The binder covered a mostly helical patch on a HEPN domain-containing protein from a Gammaproteobacteria bacterium. The patch ran from a short loop along a helix that presented an aspartate and a serine near its start, followed by basic side chains interspersed with hydrophobic ones.

Target sequence: MSKPTEDELATALESAKLMREKDNDPFYLGKTLLHYHYHMRFLEEVKNCAEAYLHSGLSDSGHRRLLQAIKRLHQEERRSANREDPALGL

The binder was an antibody Fv, with a heavy chain (HC) and a light chain (LC).

Starting design: VH: QVQLQQPGAELVKPGASVKMSCKASGYTFTGNAMTWVKQRPGQGLEWIGDIYPDDGYTNYNEKFKSKATLTVDTSSSTAYMQLRSLTSEDSAVYYCARETFPPKPGSSAKSYWGQGTSVTVSS VL: DIVLTQSPVSLAVSLGQRATISCRASESADQYGVTLLYWYQQKPGQAPKLLIYRASNLASGIPARFSGSGSRTDFTLTIHPVEADDVATYYCQQLDADSATFGGGTKLEIK

The predicted pose of the binder on its target:
């Protein structure tokens, strides 16, 4: 349940990148970590916009910003699902 | 009381640029989006774009992306619109308007619009 | 891009009668249970004034003879009874994530 430290995360991400670059990721841990780390940015944006919307008293601007965040998340989900993933994650 | 103060008129030459202001008072400037609207004489309302003063995020109508630039100065609670490469087609009244939905439950919304800036492009 | 089509372009209505103005959107205005569709009144030389917000909610200070209805792509502004003060042009507006399009307007006159 505990969150990794900044150093632990940096180390894990570098290891994951090397596993993918060297084509040495037989259990897909590197692929999975890199994918979800990147994808987490979109989810965090949706969370932040949702909280801002609720805090604003359900303002029109808050609703529009949340809609935009959800749109970006869906676009990224379609991109990663439709695309053969390069081993390097670029 | 909410007020949006715009200059009444701008006379400009073709090919020049104009930067017009919308000074807000009576509310928390960073808490509400600011919208810009064009209206040519005898014609309808055209949405130009909007800007969120808290982080400067903007949305533009594609028709105006090469024409207009929206900015804010939060220290003076002022929104700006710059129009570039002016032609006679840019002669119009330009309104700024605040987001209209009230944040408070049980209240009705009220619109807050500037009086408009009349831009005349002299040929 | 969203297109809002208002009809009629103009209408003339007798005092005391009902005026009905239509706004049709090219894409649904209903998004996660919120409908960002607005109606404005504009008189010559004035800024637009909000009548209806979120499709059906009466704005502050607007008389109850104005009402809004509709959902998804089809919306209606109703004025009943029409009064002389209602001579104006009426606009619908739809907001989505990254745009805030206006309809072309409907001019109301007294017949």
């Amino acid at each position: 349940m505990s969150k990794p430290t900044e150093d632990e995360l940096a180390t894990a991400l570098e290891s994951a990148k090397l596993m993918r670059e060297k084509d040495n990721d037989p259990f897909y841990l590197g692929k999975t970590l890199l994918h979800y780390h990147y994808h987490m940015r979109f989810l965090e944006e949706v969370k932040n916009c949702a909280e801002a919307y609720l805090h604003s008293g359900l303002s029109d601007s808050g609703h529009r910003r949340l809609l935009q965040a959800i749109k970006r998340l869906h676009q990224e989900e379609r991109r990663s699902a439709n695309r053969e993933d390069p081993a390097l994650g670029l | 009381q909410v007020q949006l103060q715009q200059p009444g008129a701008e006379l400009v030459k073709p090919g020049a640029s104009v930067k017009m202001s919308c000074k807000a008072s009576g509310y928390t400037f960073t808490g509400n989006a600011m919208t810009w609207v064009k209206q040519r004489p005898g014609q309808g309302l055209e949405w130009i774009g909007d800007i969120y003063p808290d982080d400067g995020y903007t949305n533009y109508n594609e028709k105006f992306k090469s024409k207009a630039t929206l900015t804010v100065d939060t220290s003076s609670s002022t929104a700006y619109m710059q129009l570039r490469s002016l032609t006679s087609e840019d002669s119009a009244v330009y309104y700024c308007a605040r987001e209209t939905f009230p944040p408070k439950p049980g209240s009705s919304a009220k619109s807050y619009w500037g009086q408009g800036t009349s831009v005349t492009v002299s040929s | 891009d969203i297109v809002l089509t208002q009809s009629p372009v103009s209408l003339a209505v007798s005092l005391g009668q009902r005026a009905t103005i239509s706004c049709r959107a090219s894409e649904s205005a209903d998004q996660y249970g919120v409908t960002l569709l607005y109606w404005y009144q504009q008189k010559p030389g004035q800024a637009p004034k909000l009548l209806i917000y979120r499709a059906s909610n009466l704005a502050s200070g607007i008389p109850a003879r104005f009402s809004g209805s509709g959902s998804r792509t089809d919306f209606t502004l109703t004025i009943h009874p029409v009064e002389a003060d209602d001579v104006a042009t009426y606009y619908c507006q739809q907001l989505d994530a990254d745009s805030a399009t206006f309809g072309g307007g409907t001019k109301l006159e007294i017949k």

Residues are numbered sequentially along each chain, not by an antibody convention, and those without an HC or LC prefix belong to the target. Nothing was measured: the structures were predicted, and every verdict on binding was inferred from them. Each design was built on, and compared with, the incumbent, the best design up to that point.

Next to the starting design, the HC N59Y variant was predicted to bind worse. HC Asn59, in CDR-H2, had only grazed Arg64. With tyrosine there, the complex could not be modelled reliably, so the contacts offered no explanation.

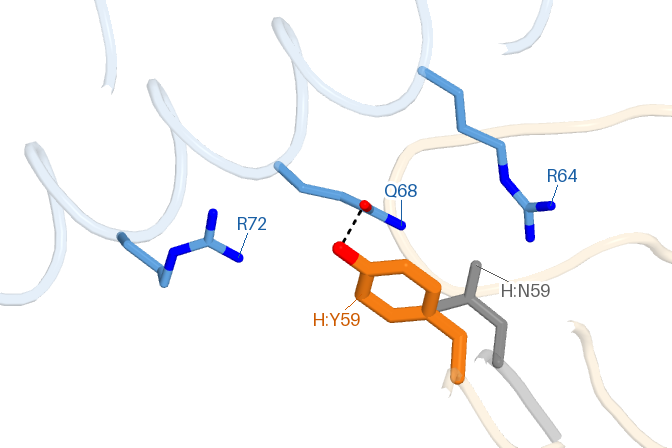
HC N59Y near Arg64, Gln68 and Arg72, with the old side chain in gray, the new one in orange and target residues in blue. In every panel, a dashed line is a polar contact in that particular model; the text goes by what most predictions agree on, which may be fewer bonds.

With LC Y32F, the binder appeared in the model to hold the target just as tightly. Both rings lay against Leu67 and Ile70, suggesting that this CDR-L1 position supplied hydrophobic surface and had little use for the hydroxyl. The incumbent was retained.

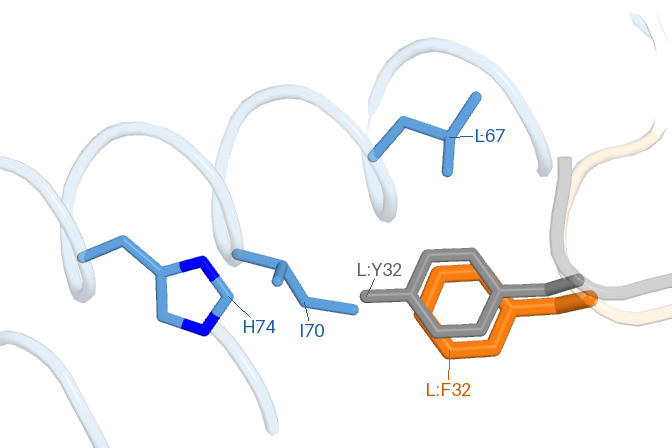
LC Y32F beside Leu67, Ile70 and His74.

The HC Y52E variant was set against the incumbent, and its predicted binding was judged better. In CDR-H2, the tyrosine had rested on Ser61 and Arg65 and hydrogen-bonded to Arg64. Glutamate gave up that bond, kept the packing and formed a salt bridge with Arg65, while HC Asp54 lost its own. HC Tyr57 also gained contacts with Arg65 and Gln68, and LC Leu95 with Asp60. An acid suited these basic surroundings, although the gain may have come from the wider rearrangement. This design became the incumbent.

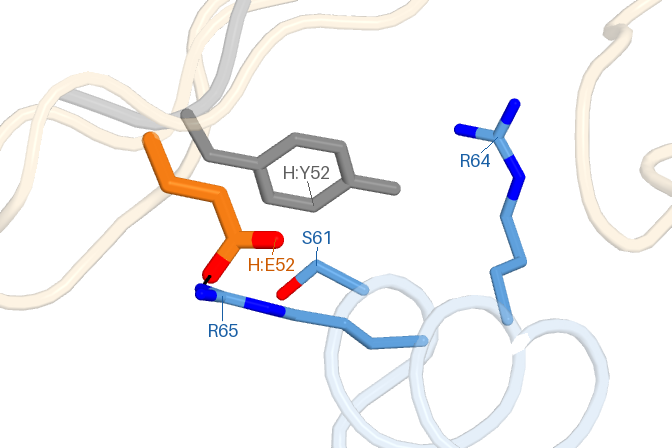
HC Y52E with Ser61, Arg64 and Arg65.

Adopting HC N59W was expected to make the binder hold the target more tightly. Where asparagine had merely brushed Arg64 and Gln68, the indole packed against Ser61, Arg64 and Arg65. New hydrogen bonds joined HC Glu52 to Ser61 and LC Asp98 to Gln68. Tryptophan offers a broad face to arginine side chains, which plausibly helped. Aromatic character alone was no guarantee, since tyrosine had fared worse here, albeit before HC Y52E was present. The tryptophan was carried forward.

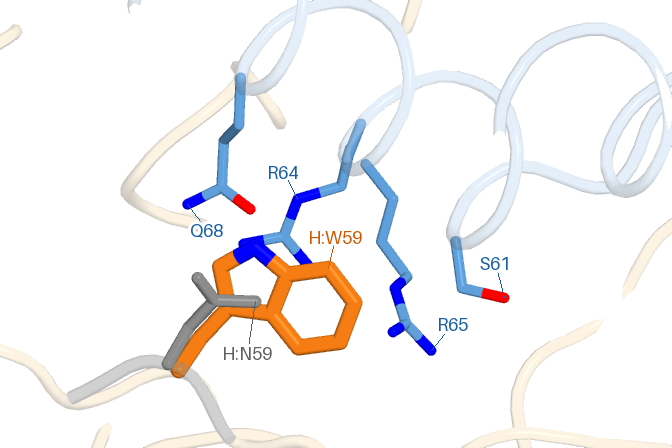
HC N59W among Ser61, Arg64, Arg65 and Gln68.

HC F101H was computed to be neutral for binding. In CDR-H3, the phenylalanine had leaned on Ser59 in the target's loop, whereas histidine only skimmed Ser56 and Ser59. That packing apparently contributed little, and the incumbent stood.

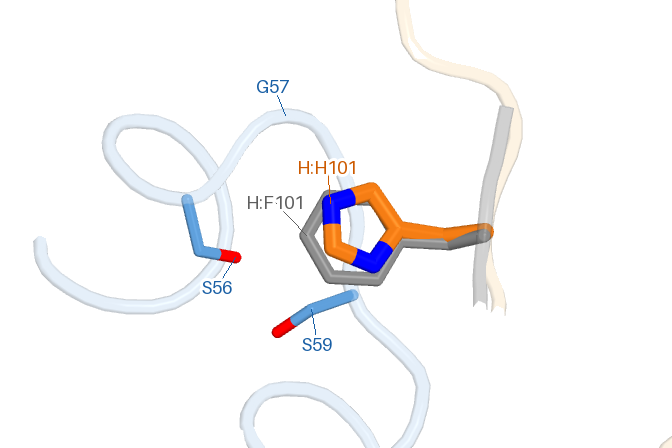
HC F101H next to Ser56, Gly57 and Ser59.

For LC R54A, the predicted call was worse. This CDR-L2 arginine had made a salt bridge with Asp60 and a hydrogen bond to the backbone of Leu58, while alanine kept no lasting contact. Truncation removed both a countercharge for the aspartate and a tether to the loop, the likely source of the loss.

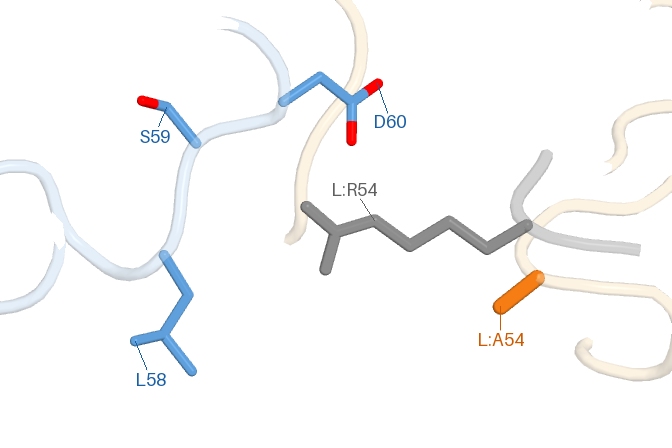
LC R54A facing Leu58, Ser59 and Asp60.

Compared with the incumbent, the HC A33N variant was predicted to bind far worse. The CDR-H1 alanine had scarcely reached Ser61, and asparagine pressed against it. The added contact did not account for so large a loss, but a bigger polar group may have been crowded or buried without hydrogen-bonding partners.

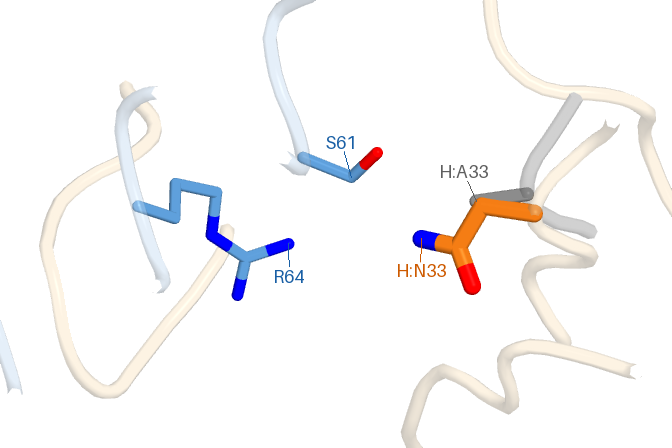
HC A33N near Ser61 and Arg64.

With HC F101L, the modelled grip on the target appeared about as tight as before. Leucine rested on Ser59 as phenylalanine had. Together with the histidine result, this suggested a tolerant position with no need for a ring. Phenylalanine stayed.

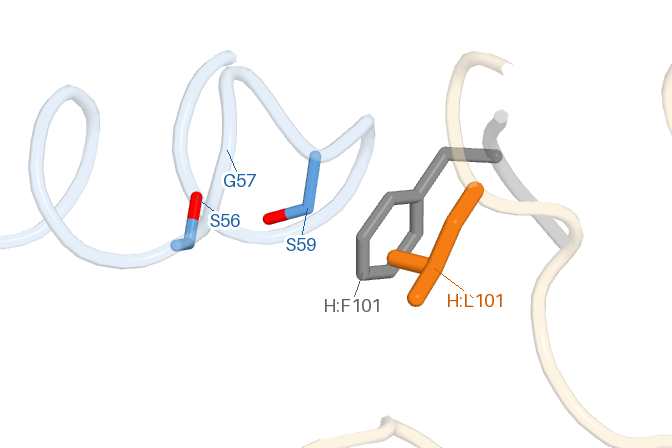
HC F101L alongside Ser56, Gly57 and Ser59.

When the HC Y57N variant was weighed against the incumbent, its computed binding was judged far worse. The CDR-H2 tyrosine had lain against Arg65 while hydrogen-bonding to Gln68 and Arg72. Asparagine preserved the packing but neither bond, probably because it was too short to span these successive helical turns.

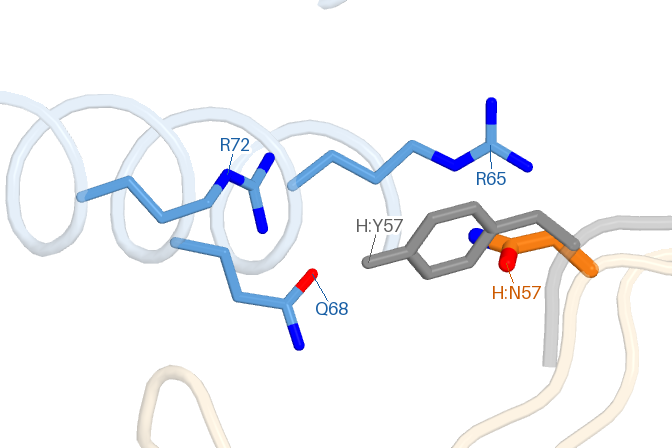
HC Y57N with Arg65, Gln68 and Arg72.

Had HC Y57Q been adopted, the target would have been held far more weakly, according to the prediction. No dependable binding geometry emerged, so the fate of the tyrosine's contacts was unknown. A longer amide was no remedy, which hinted that the rigid ring mattered as well as reach.

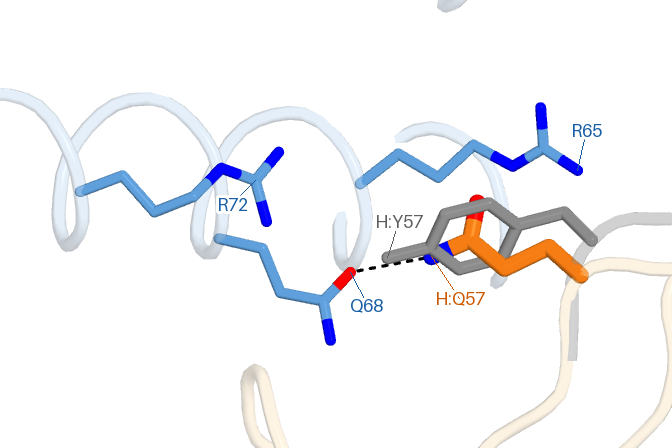
HC Y57Q beside Arg65, Gln68 and Arg72.

LC L95R was predicted to be unfavorable for binding. The CDR-L3 leucine had packed against Asp60 and Arg64, but arginine kept only the Arg64 contact and formed no salt bridge with the aspartate. HC Glu52 also lost its packing on Ser61 and Arg65 and its salt bridge to the latter. A long cation beside Arg64 may have unsettled the interface across both chains.

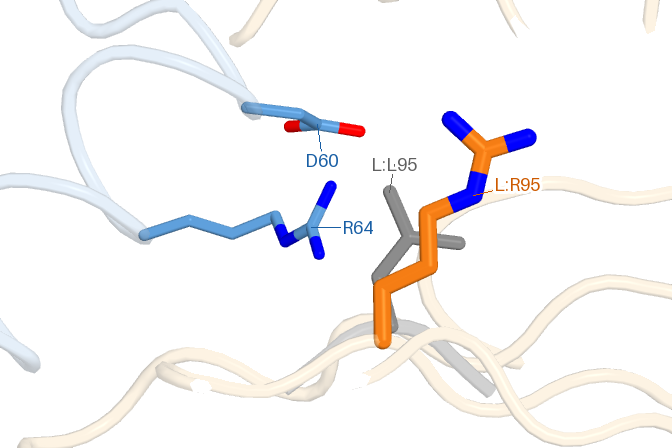
LC L95R with Asp60 and Arg64.

For LC A97P, the computed verdict was worse. Like alanine, proline at this CDR-L3 position packed against Leu67 and Gln68 and hydrogen-bonded to Gln68 through its backbone. The contacts therefore left the loss unexplained, though proline's restricted backbone may have strained the loop.

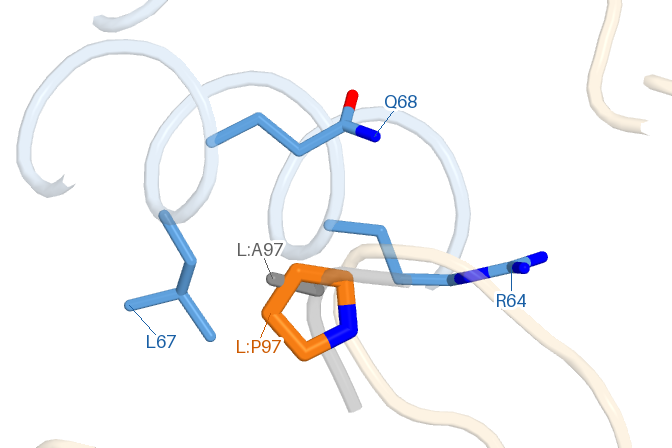
LC A97P near Arg64, Leu67 and Gln68.

Next to the incumbent, the HC Y57R/LC Y32F variant was predicted to bind far worse. It yielded no trustworthy model in which to trace the former contacts of either tyrosine. Suspicion fell on HC Y57R, because LC Y32F had been neutral alone in the starting design and the other replacements of HC Tyr57 had been very costly. Repulsion from Arg65 and Arg72 could have compounded the loss of the ring.

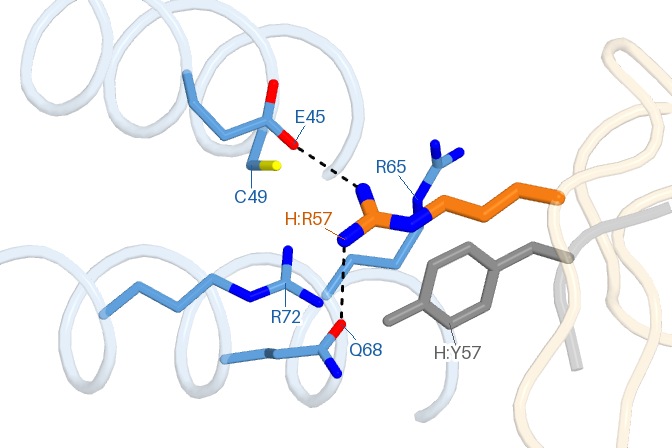
HC Y57R with Glu45, Cys49, Arg65, Gln68 and Arg72.

With LC S99W, the binder seemed to hold the target equally tightly in the prediction. Both residues hydrogen-bonded to Arg64 through the CDR-L3 backbone, and the indole found no contact of its own. The side chain apparently mattered little, and serine was kept.

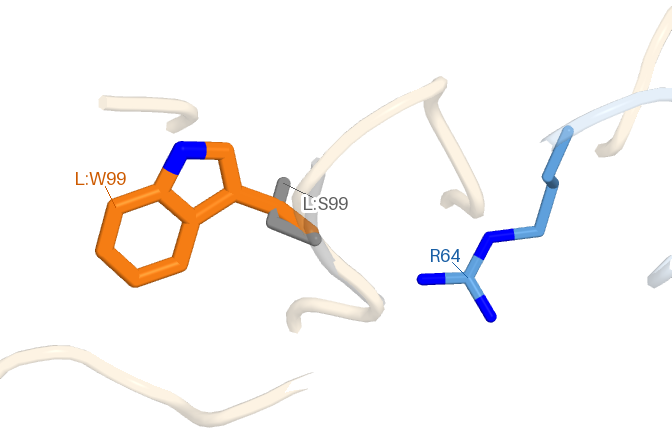
LC S99W near Arg64.

The HC E52T/T100K variant was assessed against the incumbent, and its predicted binding was judged equivalent. Threonine at HC position 52 only grazed Ser61 and Arg65, giving up the glutamate's packing, hydrogen bond and salt bridge. In CDR-H3, lysine remained as marginal to Asp60 as the threonine it replaced. Either the glutamate's contacts were dispensable in this background or the lysine compensated at a distance, and the pair could not distinguish these readings. Neither substitution was kept.

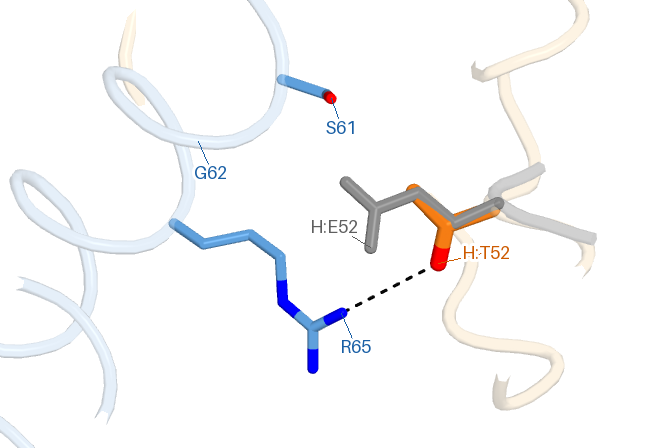
HC E52T beside Ser61, Gly62 and Arg65.

Adopting LC Q31H/D98W was expected to tighten the hold on the target. In CDR-L1, histidine reproduced the glutamine's backbone hydrogen bond to His63 and its packing on Leu67. In CDR-L3, tryptophan exchanged the aspartate's hydrogen bond to Gln68 and salt bridge with Lys71 for packing against both. Elsewhere, HC Phe101 gained contact with Leu58 and a backbone-to-backbone hydrogen bond with Asp60, while HC Tyr57 lost its bond to Arg72. Covering the aliphatic parts of two long side chains may have outweighed the polar bonds, but neither substitution was tested alone. Both were carried forward.

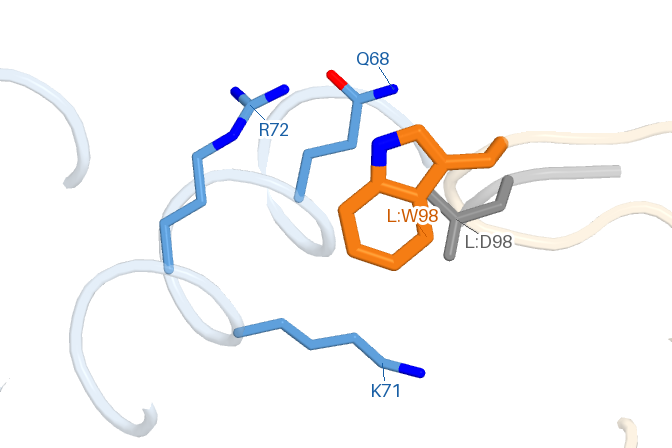
LC D98W with Gln68, Lys71 and Arg72.

The best design overall thus combined HC Y52E/N59W with LC Q31H/D98W. It was predicted to bind far better than the starting design, with moderate confidence in the modelled interface.

Final design: VH: QVQLQQPGAELVKPGASVKMSCKASGYTFTGNAMTWVKQRPGQGLEWIGDIEPDDGYTWYNEKFKSKATLTVDTSSSTAYMQLRSLTSEDSAVYYCARETFPPKPGSSAKSYWGQGTSVTVSS VL: DIVLTQSPVSLAVSLGQRATISCRASESADHYGVTLLYWYQQKPGQAPKLLIYRASNLASGIPARFSGSGSRTDFTLTIHPVEADDVATYYCQQLDAWSATFGGGTKLEIK

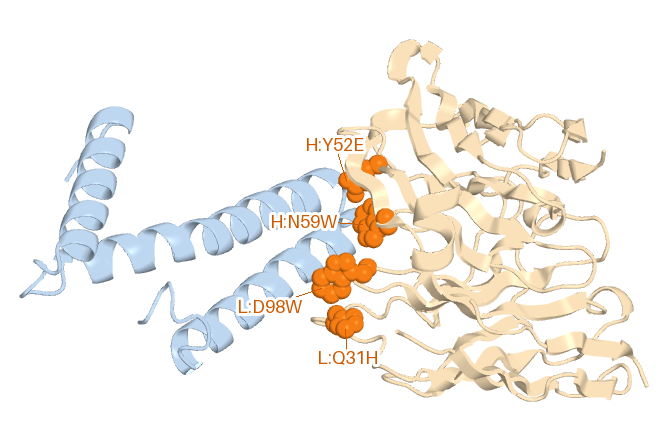
The whole final complex, with the target in pale blue, the binder in pale orange and side chains that differ from the start as orange spheres.

For this target, the predictions favored a binder that met the basic helix with acids and broad aromatic faces. HC Asp50 paired with Arg64, HC Glu52 and HC Asp55 paired with Arg65, and HC Trp59 lay against both arginines, although the glutamate was not shown to be indispensable. HC position 57 called for tyrosine, packed on Arg65 and bonded to Gln68, while its bond to Arg72 appeared expendable. At the start of the helix, Asp60 was best served by LC Arg54, with LC Tyr38 adding a hydrogen bond, and Ser61 was bonded to HC Glu99. Farther along, Leu67 and Ile70 accepted either ring tried at LC position 32, and LC Trp98 covered Gln68 and Lys71 in a design that also carried LC His31.

HC position 101 and LC position 99 tolerated the changes tried. The predictions argued against replacing HC Tyr57 with an amide or arginine, truncating LC Arg54, enlarging HC Ala33 to asparagine, swapping LC Leu95 for a cation beside Arg64, or putting proline at LC position 97. Tyrosine at HC position 59 was also disfavored in the one background where it was tried.